Mutating a nanobody against a FLYWCH-type domain protein

The target is a FLYWCH-type domain-containing protein from Tubulinosematidae, or possibly one domain of it. Its sequence is: MKEELLKLYSLKNRELMVYDEYIYGFDKNNKHNRSWRCKIKGCKGRLYTDYEDKDVIKTVSHDHDPIPLEVAHIMIINKLRGLI

The binder is a nanobody that starts as: EVQLVESGGGLVQPGGSLRLSCAASGGTSSINVMGWFRQAPGKEREFVAAISLSTGIAAYADSVKGRFTISADNSKNTAYLQMNSLKPEDTAVYYCAKLRGIGRYDWGQGTLVTVSS

Predicted starting complex, target first:
């Protein structure tokens, strides 16, 4: 787990983004970026990326600690499915 | 209530090996993922490795890939961390963890690993 973006997929094939040991679901395309919402219900954490999902533009802080074991869990599921 | 008992820590020379064990007892969940974290003095706790006890598939932090191997014995609810090619920067208290839910872990007491000449 490091400072790079890692795109993963949920069991329903929705885009997930892992960054800095947090998990985000895709929110929307904005005029100048793409926004992502923390998967933890009620968390204010956000991630903004360029349209190619290659660079982080900015982040909004989470109200909880990093979730690295959950990240590992979703990585394992994606690996089992052949997606990474 | 889940209890996690670690063992296998100790003092080892650079380039040496250690094997850590973590046995889980008590409650279970449908998510059967266990892992190891470590915390060096003055640093934040960091993820090391995790494994699904159901599938045997593992994930690793970049810093330990190729040197550490996580494995599991599902019949004993036990995870193992084989640590090879140890370096002084691997010195830390190693904690076993079991995923219970999002943001919810059960933790072991920790076992000290010291890598020093």
């Amino acid at each position: 787990m490091k400072e790079e973006l890692l795109k993963l997929y949920s069991l329903k094939n929705r885009e997930l983004m892992v960054y800095d040991e947090y998990i985000y679901g895709f929110d929307k395309n904005n005029k100048h970026n793409r926004s992502w919402r923390c998967k933890i219900k009620g968390c204010k954490g956000r991630l903004y990326t360029d349209y190619e999902d290659k660079d982080v533009i900015k982040t909004v802080s989470h109200d909880h600690d990093p979730i690295p074991l959950e990240v590992a869990h979703i990585m394992i599921i994606n690996k089992l499915r052949g997606l990474i | 209530e889940v209890q996690l008992v670690e063992s296998g820590g100790g003092l080892v020379q650079p380039g040496g090996s250690l094997r850590l064990s973590c046995a889980a007892s008590g409650g279970t969940s449908s998510i059967n993922v266990m892992g190891w974290f470590r915390q060096a003095p003055g640093k934040e706790r960091e993820f090391v490795a995790a494994i699904s006890l159901s599938t045997g598939i593992a994930a690793y932090a970049d810093s330990v890939k190729g040197r550490f191997t996580i494995s599991a014995d599902n019949s004993k609810n036990t995870a193992y961390l084989q640590m090879n090619s140890l370096k002084p920067e691997d010195t830390a208290v190693y904690y076993c963890a079991k995923l219970r839910g999002i943001g919810r872990y059960d933790w072991g007491q920790g076992t000290l690993v010291t890598v020093s000449s």

The site centres on a target helix presenting Pro68, Leu69, Glu70, Ala72, His73, Ile76, Ile77 and Leu80, with nearby loops contributing Ile40, Lys41, His64 and Ile67. Numbering runs sequentially along each chain and follows no antibody scheme. All structures and outcomes here are computed, not measured. Each candidate is made from the baseline, the best design so far.

Candidate 1. Binder Ala97, at the base of CDR3 and just grazing target Leu69, goes to Phe. Set against the baseline, this variant is a weaker predicted binder and is dropped. It has no reliable docked position, so I can only infer that the ring is too bulky here.

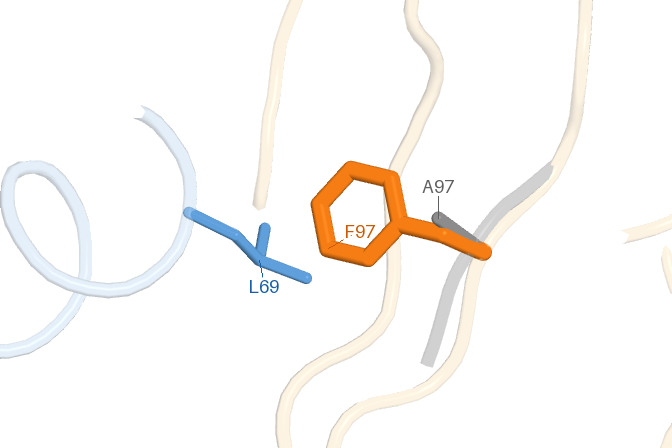
Ala97 to Phe on the earlier pose beside target Leu69, with the old side chain gray, the new one orange and the target blue. Throughout, dashed lines are the polar contacts of just the one model drawn; the discussion ignores those that don't recur across predictions.

Candidate 2. In CDR3, Lys98 to Asp comes with Tyr105 to Phe. The lysine only brushes target Leu69, while the tyrosine lies against target Leu69 and Glu70, hydrogen bonding to the former's backbone and to the latter. From what the model says, the pair likely diminishes binding, so the baseline stands. No dependable complex emerges, and either the charge reversal or the missing hydroxyl could be responsible.

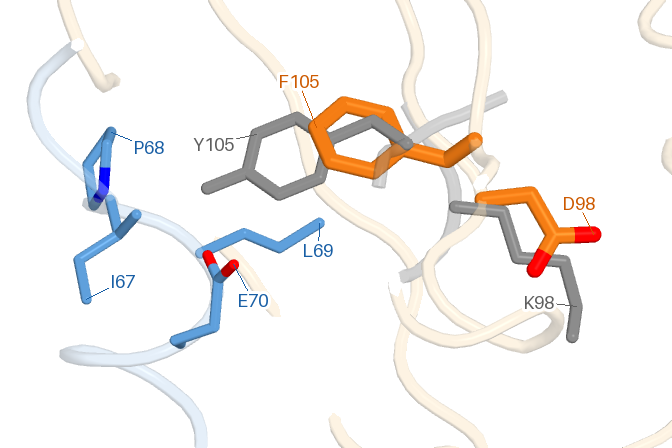
Lys98 to Asp and Tyr105 to Phe on the earlier pose, with target Ile67 through Glu70.

Candidate 3. Binder Ala97, at the edge of target Leu69, now goes to Met. Put simply, the binder is expected to stick less tightly, and alanine stays. Its placement is again uncertain. Since a flexible chain fails as the ring does, space here is probably limited.

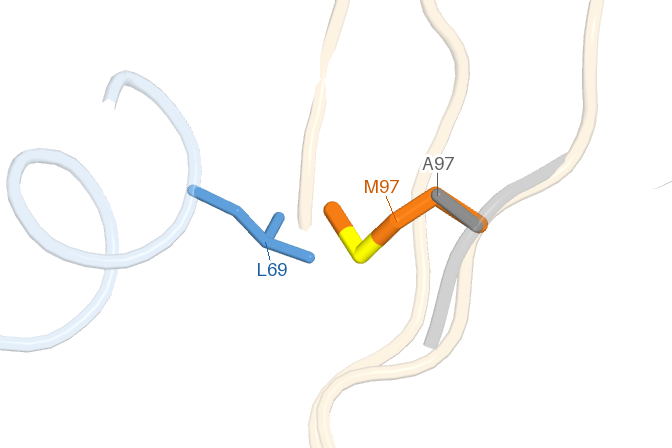
Ala97 to Met on the earlier pose, near target Leu69.

Candidate 4. Gly101 and Gly103 in CDR3 both go to Ser. The first skims target Glu70, and the second hydrogen bonds to it through the backbone. The predicted consequence for complex formation is a loss, and neither is kept. The model cannot settle on a complex. The loop may need glycine's backbone freedom at one or both positions.

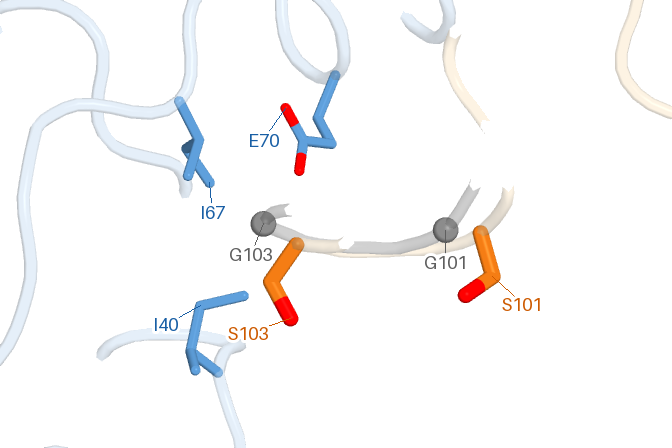
Gly101 to Ser and Gly103 to Ser, with target Ile40, Ile67 and Glu70.

Candidate 5. Ser52 to Leu in CDR2 comes with Leu99 to Ala in CDR3. The serine contacts target Ile76, and the leucine rests on target Leu69, Glu70 and His73. Against the baseline, this variant is a stronger predicted binder, and both mutations carry forward. Leu52 covers target His73 as well as Ile76, while Ala99 hardly reaches target Leu69. Binder Tyr105 gains target Ile67, and binder Ala59 shifts from target Ala72 to Ile76. Binder Phe47 and Ile57 lose target Pro68 and Lys79, respectively. Leucine plausibly suits this greasy helix face, and the smaller Ala99 may let the binder reseat, but their contributions cannot be separated.

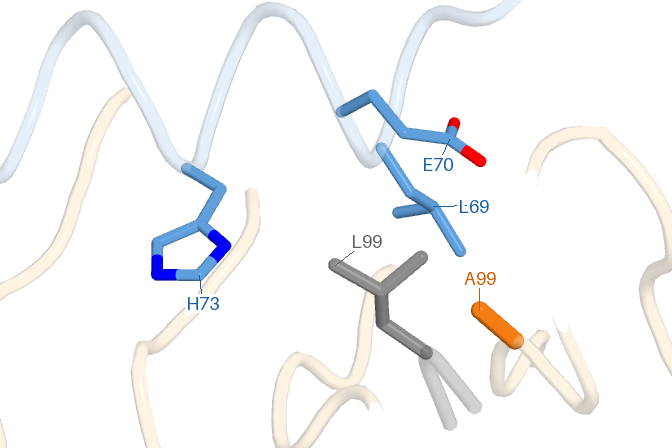
Leu99 to Ala, with target Leu69, Glu70 and His73.

Candidate 6. Binder Gly103, whose backbone hydrogen bonds to target Glu70, goes to Trp. The model suggests that this greatly diminishes binding, so glycine remains. No trustworthy pose results, perhaps because the indole disturbs how the loop lies against the target.

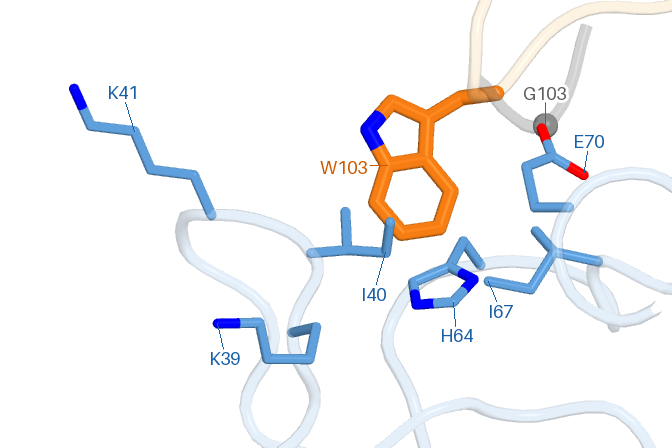
Gly103 to Trp on the earlier pose, with target residues including Ile40, His64, Ile67 and Glu70.

Candidate 7. Binder Gly101 and Tyr105 both go to Ser. The glycine grazes target Glu70, while the tyrosine spans target Ile67 through Glu70 and retains its hydrogen bonds. The binder is predicted to stick far less tightly, and the pair is discarded. Docking is uncertain. I suspect the loss of the ring and its bonds, though this candidate does not isolate that.

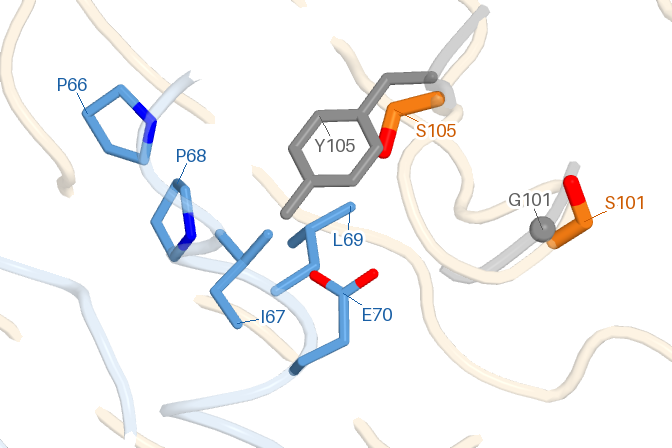
Gly101 to Ser and Tyr105 to Ser on the earlier pose, with target Pro66 through Glu70.

Candidate 8. Ala58 to Ile in CDR2 accompanies Ile102 to Asn in CDR3. The alanine's backbone hydrogen bonds to target Lys79, and Ile102 leans on target Ile40 and Glu70. The computed consequence is a large loss of binding, leaving the baseline unchanged. Without a reliable structure, crowding in CDR2 and lost hydrophobic contact in CDR3 both remain plausible.

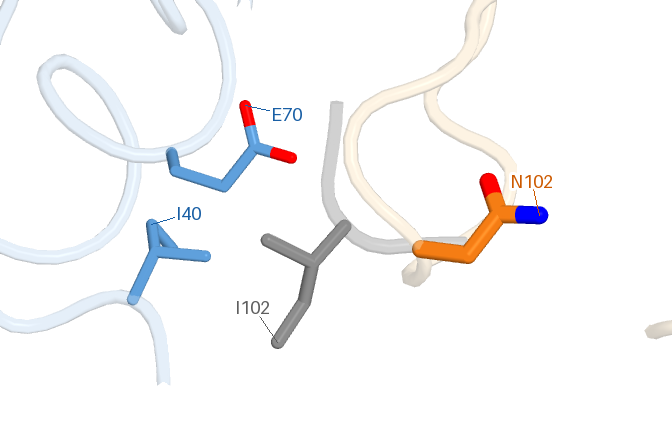
Ile102 to Asn on the earlier pose, with target Ile40 and Glu70.

Candidate 9. Binder Tyr105 goes to Phe alone, at the position that covers target Ile67 through Glu70 and hydrogen bonds to Glu70 and the Leu69 backbone. Set against the baseline, this is a far weaker predicted binder and is rejected. The model finds no convincing placement. Only the hydroxyl is removed, which suggests that its hydrogen bonding anchors the interface.

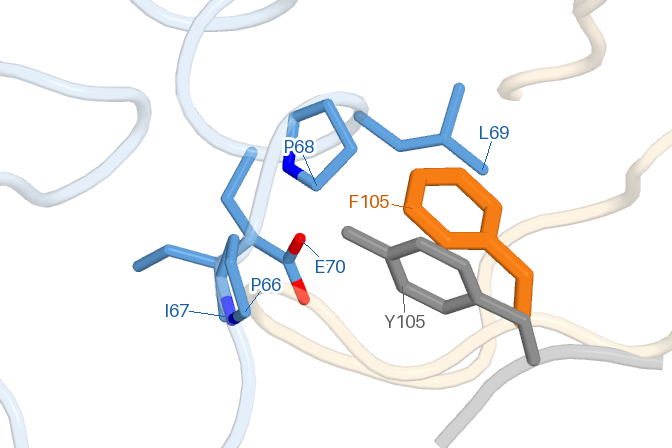
Tyr105 to Phe on the earlier pose, with target Pro66 through Glu70.

Candidate 10. Binder Gly103, with its backbone bond to target Glu70, goes to Val. By the model's account, binding likely falls sharply, and the mutation is dropped. The complex is poorly defined. A beta-branched residue may be unable to adopt the backbone shape that glycine takes here.

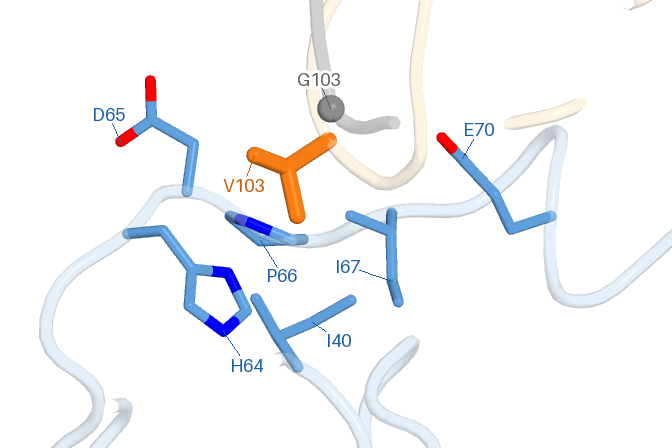
Gly103 to Val on the earlier pose, with target Ile40, His64 through Ile67, and Glu70.

Candidate 11. Binder Lys98, in marginal contact with target Leu69, goes to Thr. Put simply, the binder is expected to stick more tightly, and this becomes the baseline. Thr98 touches that leucine just as lightly, so the contacts do not explain the gain. Threonine may favor the strand leading into CDR3.

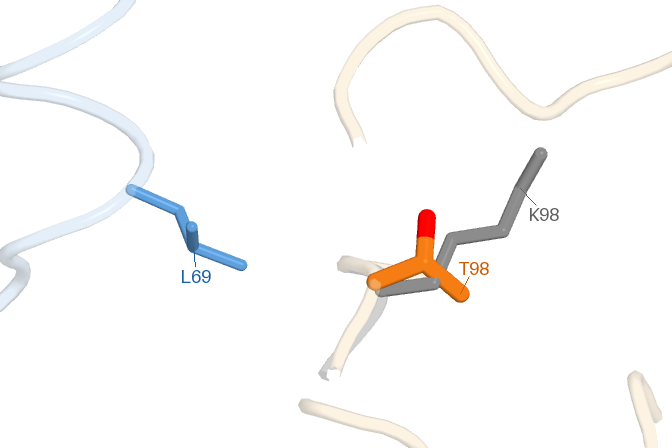
Lys98 to Thr, near target Leu69.

Candidate 12. Binder Ile102, which sits against target Ile40 and Glu70, goes to Phe. The predicted consequence for complex formation is a gain, and Phe102 is kept. The ring contacts target Lys41 instead, and binder Leu52 extends to target Ile77. Binder Phe47 loses target Ala72, and binder Gly103 loses its bond to target Glu70. An aromatic face can lie well along a lysine side chain, which may help outweigh those losses.

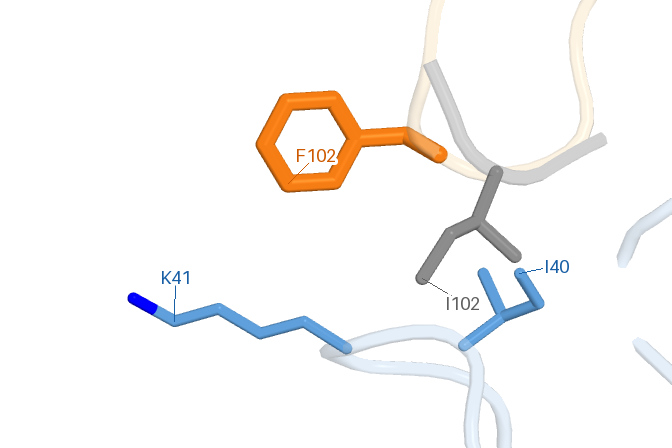
Ile102 to Phe, with the old binder laid onto the new pose beside target Ile40 and Lys41.

Candidate 13. Gly35 in CDR1, barely within reach of target Leu69, goes to Trp. Compared with the baseline, the variant is a much weaker predicted binder and is set aside. It cannot be placed with confidence. As at binder position 97, added bulk probably takes space that target Leu69 needs.

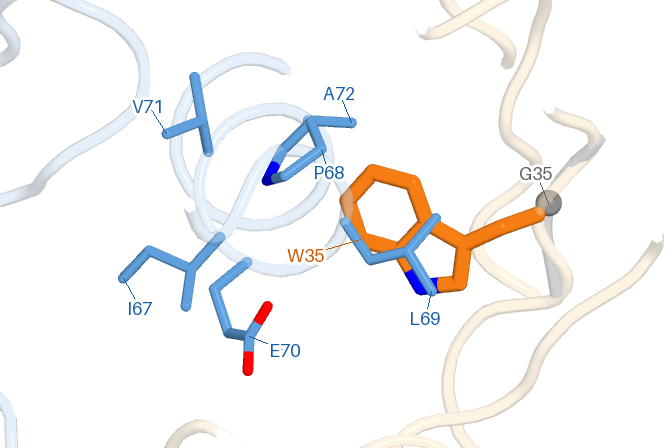
Gly35 to Trp on the earlier pose, with target Ile67 through Ala72.

Candidate 14. Ser54 to Ile in CDR2 comes with Arg104 to Ser in CDR3. Neither original residue contacts the target consistently. From what the model says, the pair likely diminishes binding greatly, so neither is retained. Ile54 makes no lasting contact, and Ser104 only brushes target Glu70. Binder Gly103 regains its bond to that glutamate, but binder Phe102 leaves target Lys41. An indirect change in loop shape is possible, though the contacts hardly explain so large a drop.

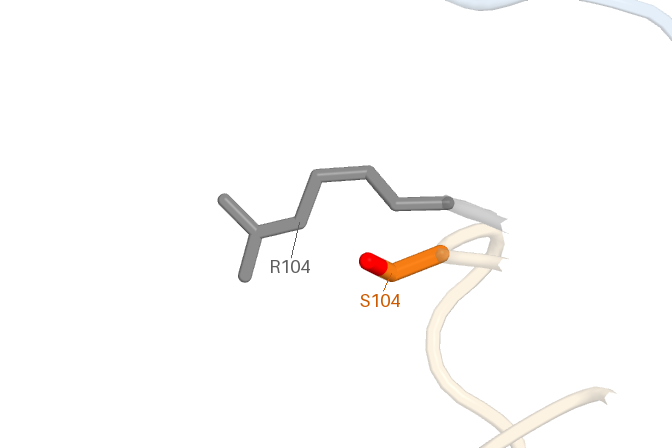
Arg104 to Ser, with no target residue close enough to draw.

Candidate 15. Binder Tyr105, still packed and hydrogen bonded at the start of the target helix, goes to Arg. The binder is predicted to hold on far less tightly, and tyrosine stays. No credible pose appears. Arginine could in principle pair with target Glu70, but apparently cannot replace a hydroxyl positioned by a rigid ring.

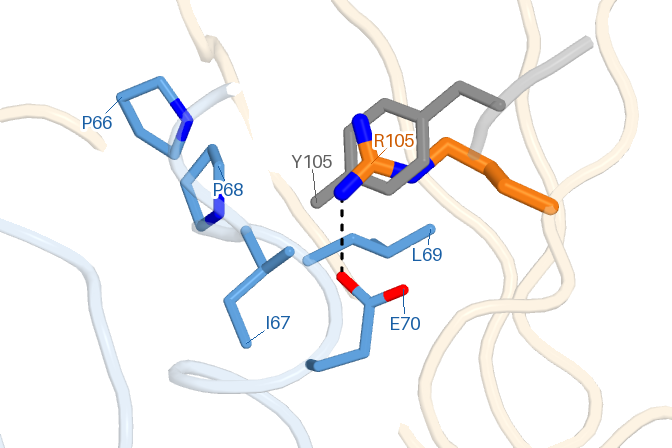
Tyr105 to Arg, with target Pro66 through Glu70.

Candidate 16. Binder Gly103, now lightly touching target Ile40, His64, Ile67 and Glu70, goes to Tyr. The modelled consequence is a large loss of binding, and the baseline holds. Tyr103 packs against target Ile40 and His64 and restores the backbone bond to Glu70. Binder Phe102 moves from target Lys41 to Ile40 and Glu70, and binder Phe47 regains target Ala72. However, binder Leu52 and Thr55 lose target Ile77 and Leu80, respectively. Accommodating the ring may shift the binder at the expense of CDR2.

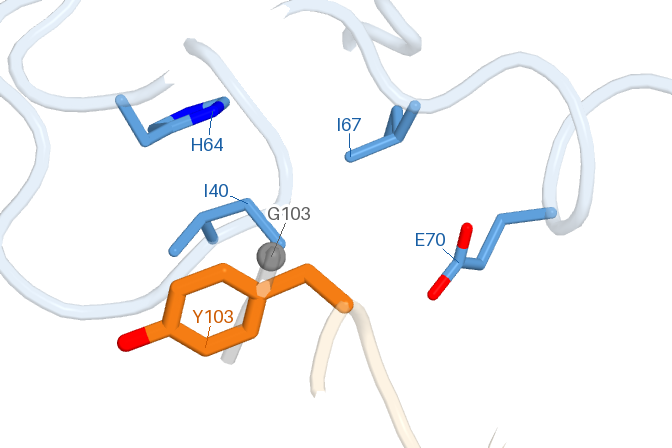
Gly103 to Tyr, with target Ile40, His64, Ile67 and Glu70.

Candidate 17. Binder Gly103, with the same light contacts, goes to Ser. Against the baseline, this is a far weaker predicted binder and is not kept. Its position on the target is unresolved. That even a small side chain fails suggests a need for glycine's backbone geometry or its very close approach.

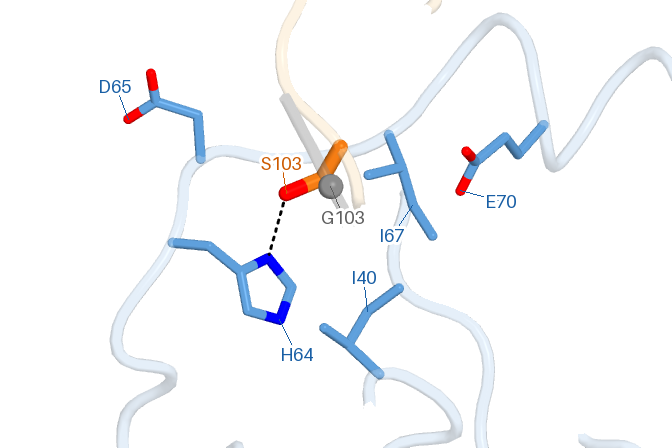
Gly103 to Ser, with target Ile40, His64, Asp65, Ile67 and Glu70.

Candidate 18. In CDR3, Ala99 to Val joins Gly101 to Ser. The alanine skims target Leu69 and Glu70, and the glycine now has no consistent contact. According to the model, the pair likely has little effect on binding, so the baseline stays. Val99 packs against those same residues, and Ser101 grazes target Glu70. Binder Phe47 gains target Leu69, binder Phe102 trades target Lys41 for Lys39 and Ile40, and binder Tyr105 loses target Pro68. These changes may cancel. Serine's tolerance at 101 also points to its partner mutations as the likelier problem in candidates 4 and 7.

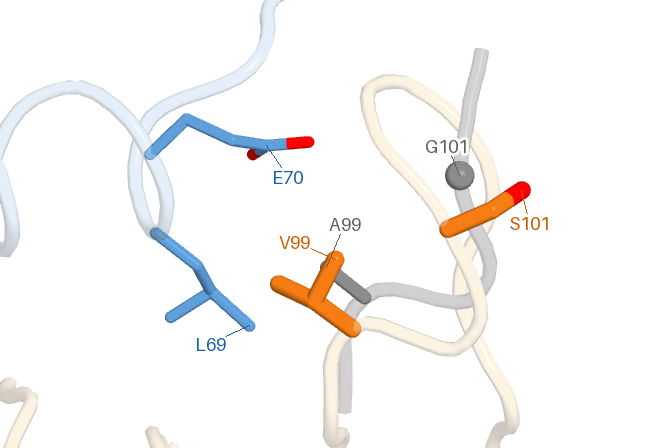
Ala99 to Val and Gly101 to Ser, with target Leu69 and Glu70.

Candidate 19. Binder Tyr105 goes to Phe on the current baseline, where it still spans target Ile67 through Glu70 with its hydrogen bonds intact. Put simply, the binder is expected to stick far less tightly, and the mutation is dropped. Again there is no dependable complex, suggesting that Thr98 and Phe102 cannot compensate for the missing hydroxyl.

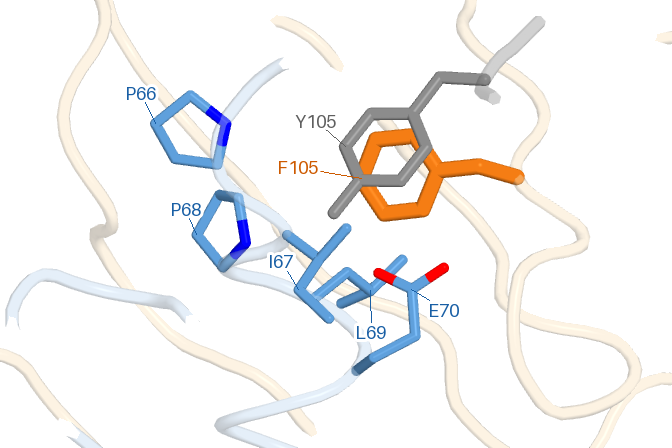
Tyr105 to Phe, with target Pro66 through Glu70.

The best design carries Ser52 to Leu, Lys98 to Thr, Leu99 to Ala and Ile102 to Phe. It is predicted to bind far better than the start, with a confidently modelled interface. Its sequence is: EVQLVESGGGLVQPGGSLRLSCAASGGTSSINVMGWFRQAPGKEREFVAAILLSTGIAAYADSVKGRFTISADNSKNTAYLQMNSLKPEDTAVYYCATARGFGRYDWGQGTLVTVSS

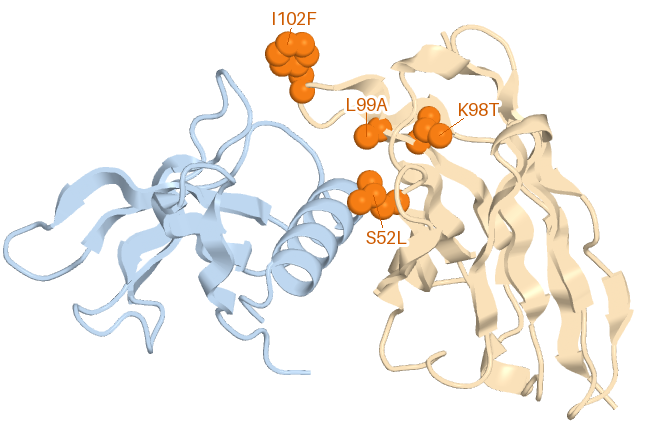
The final complex, with the target pale blue, the binder pale orange and side chains that differ from the start as orange spheres.

The predictions favor, above all, a tyrosine at binder position 105, covering target Ile67 through Glu70 and hydrogen bonding to Glu70 and the Leu69 backbone. Phenylalanine and arginine are poor substitutes. Along the helix, the favored packing is largely hydrophobic: framework Phe37 and Phe47 sit around target Pro68 and Leu69, binder Leu52 meets target His73, Ile76 and Ile77, and binder Thr55, Ile57 and Ala59 together cover target Ala72, Ile76 and Leu80.

In CDR3, the predictions prefer threonine at 98, phenylalanine at 102 beside target Lys41, and glycine at 103. A small residue at 99 is compatible, though alanine's gain is seen only together with Leu52. They argue against bulk at binder positions 35 and 97, against the paired change of binder Ser54 and Arg104, and against every replacement tried at 103, even one that adds local contacts.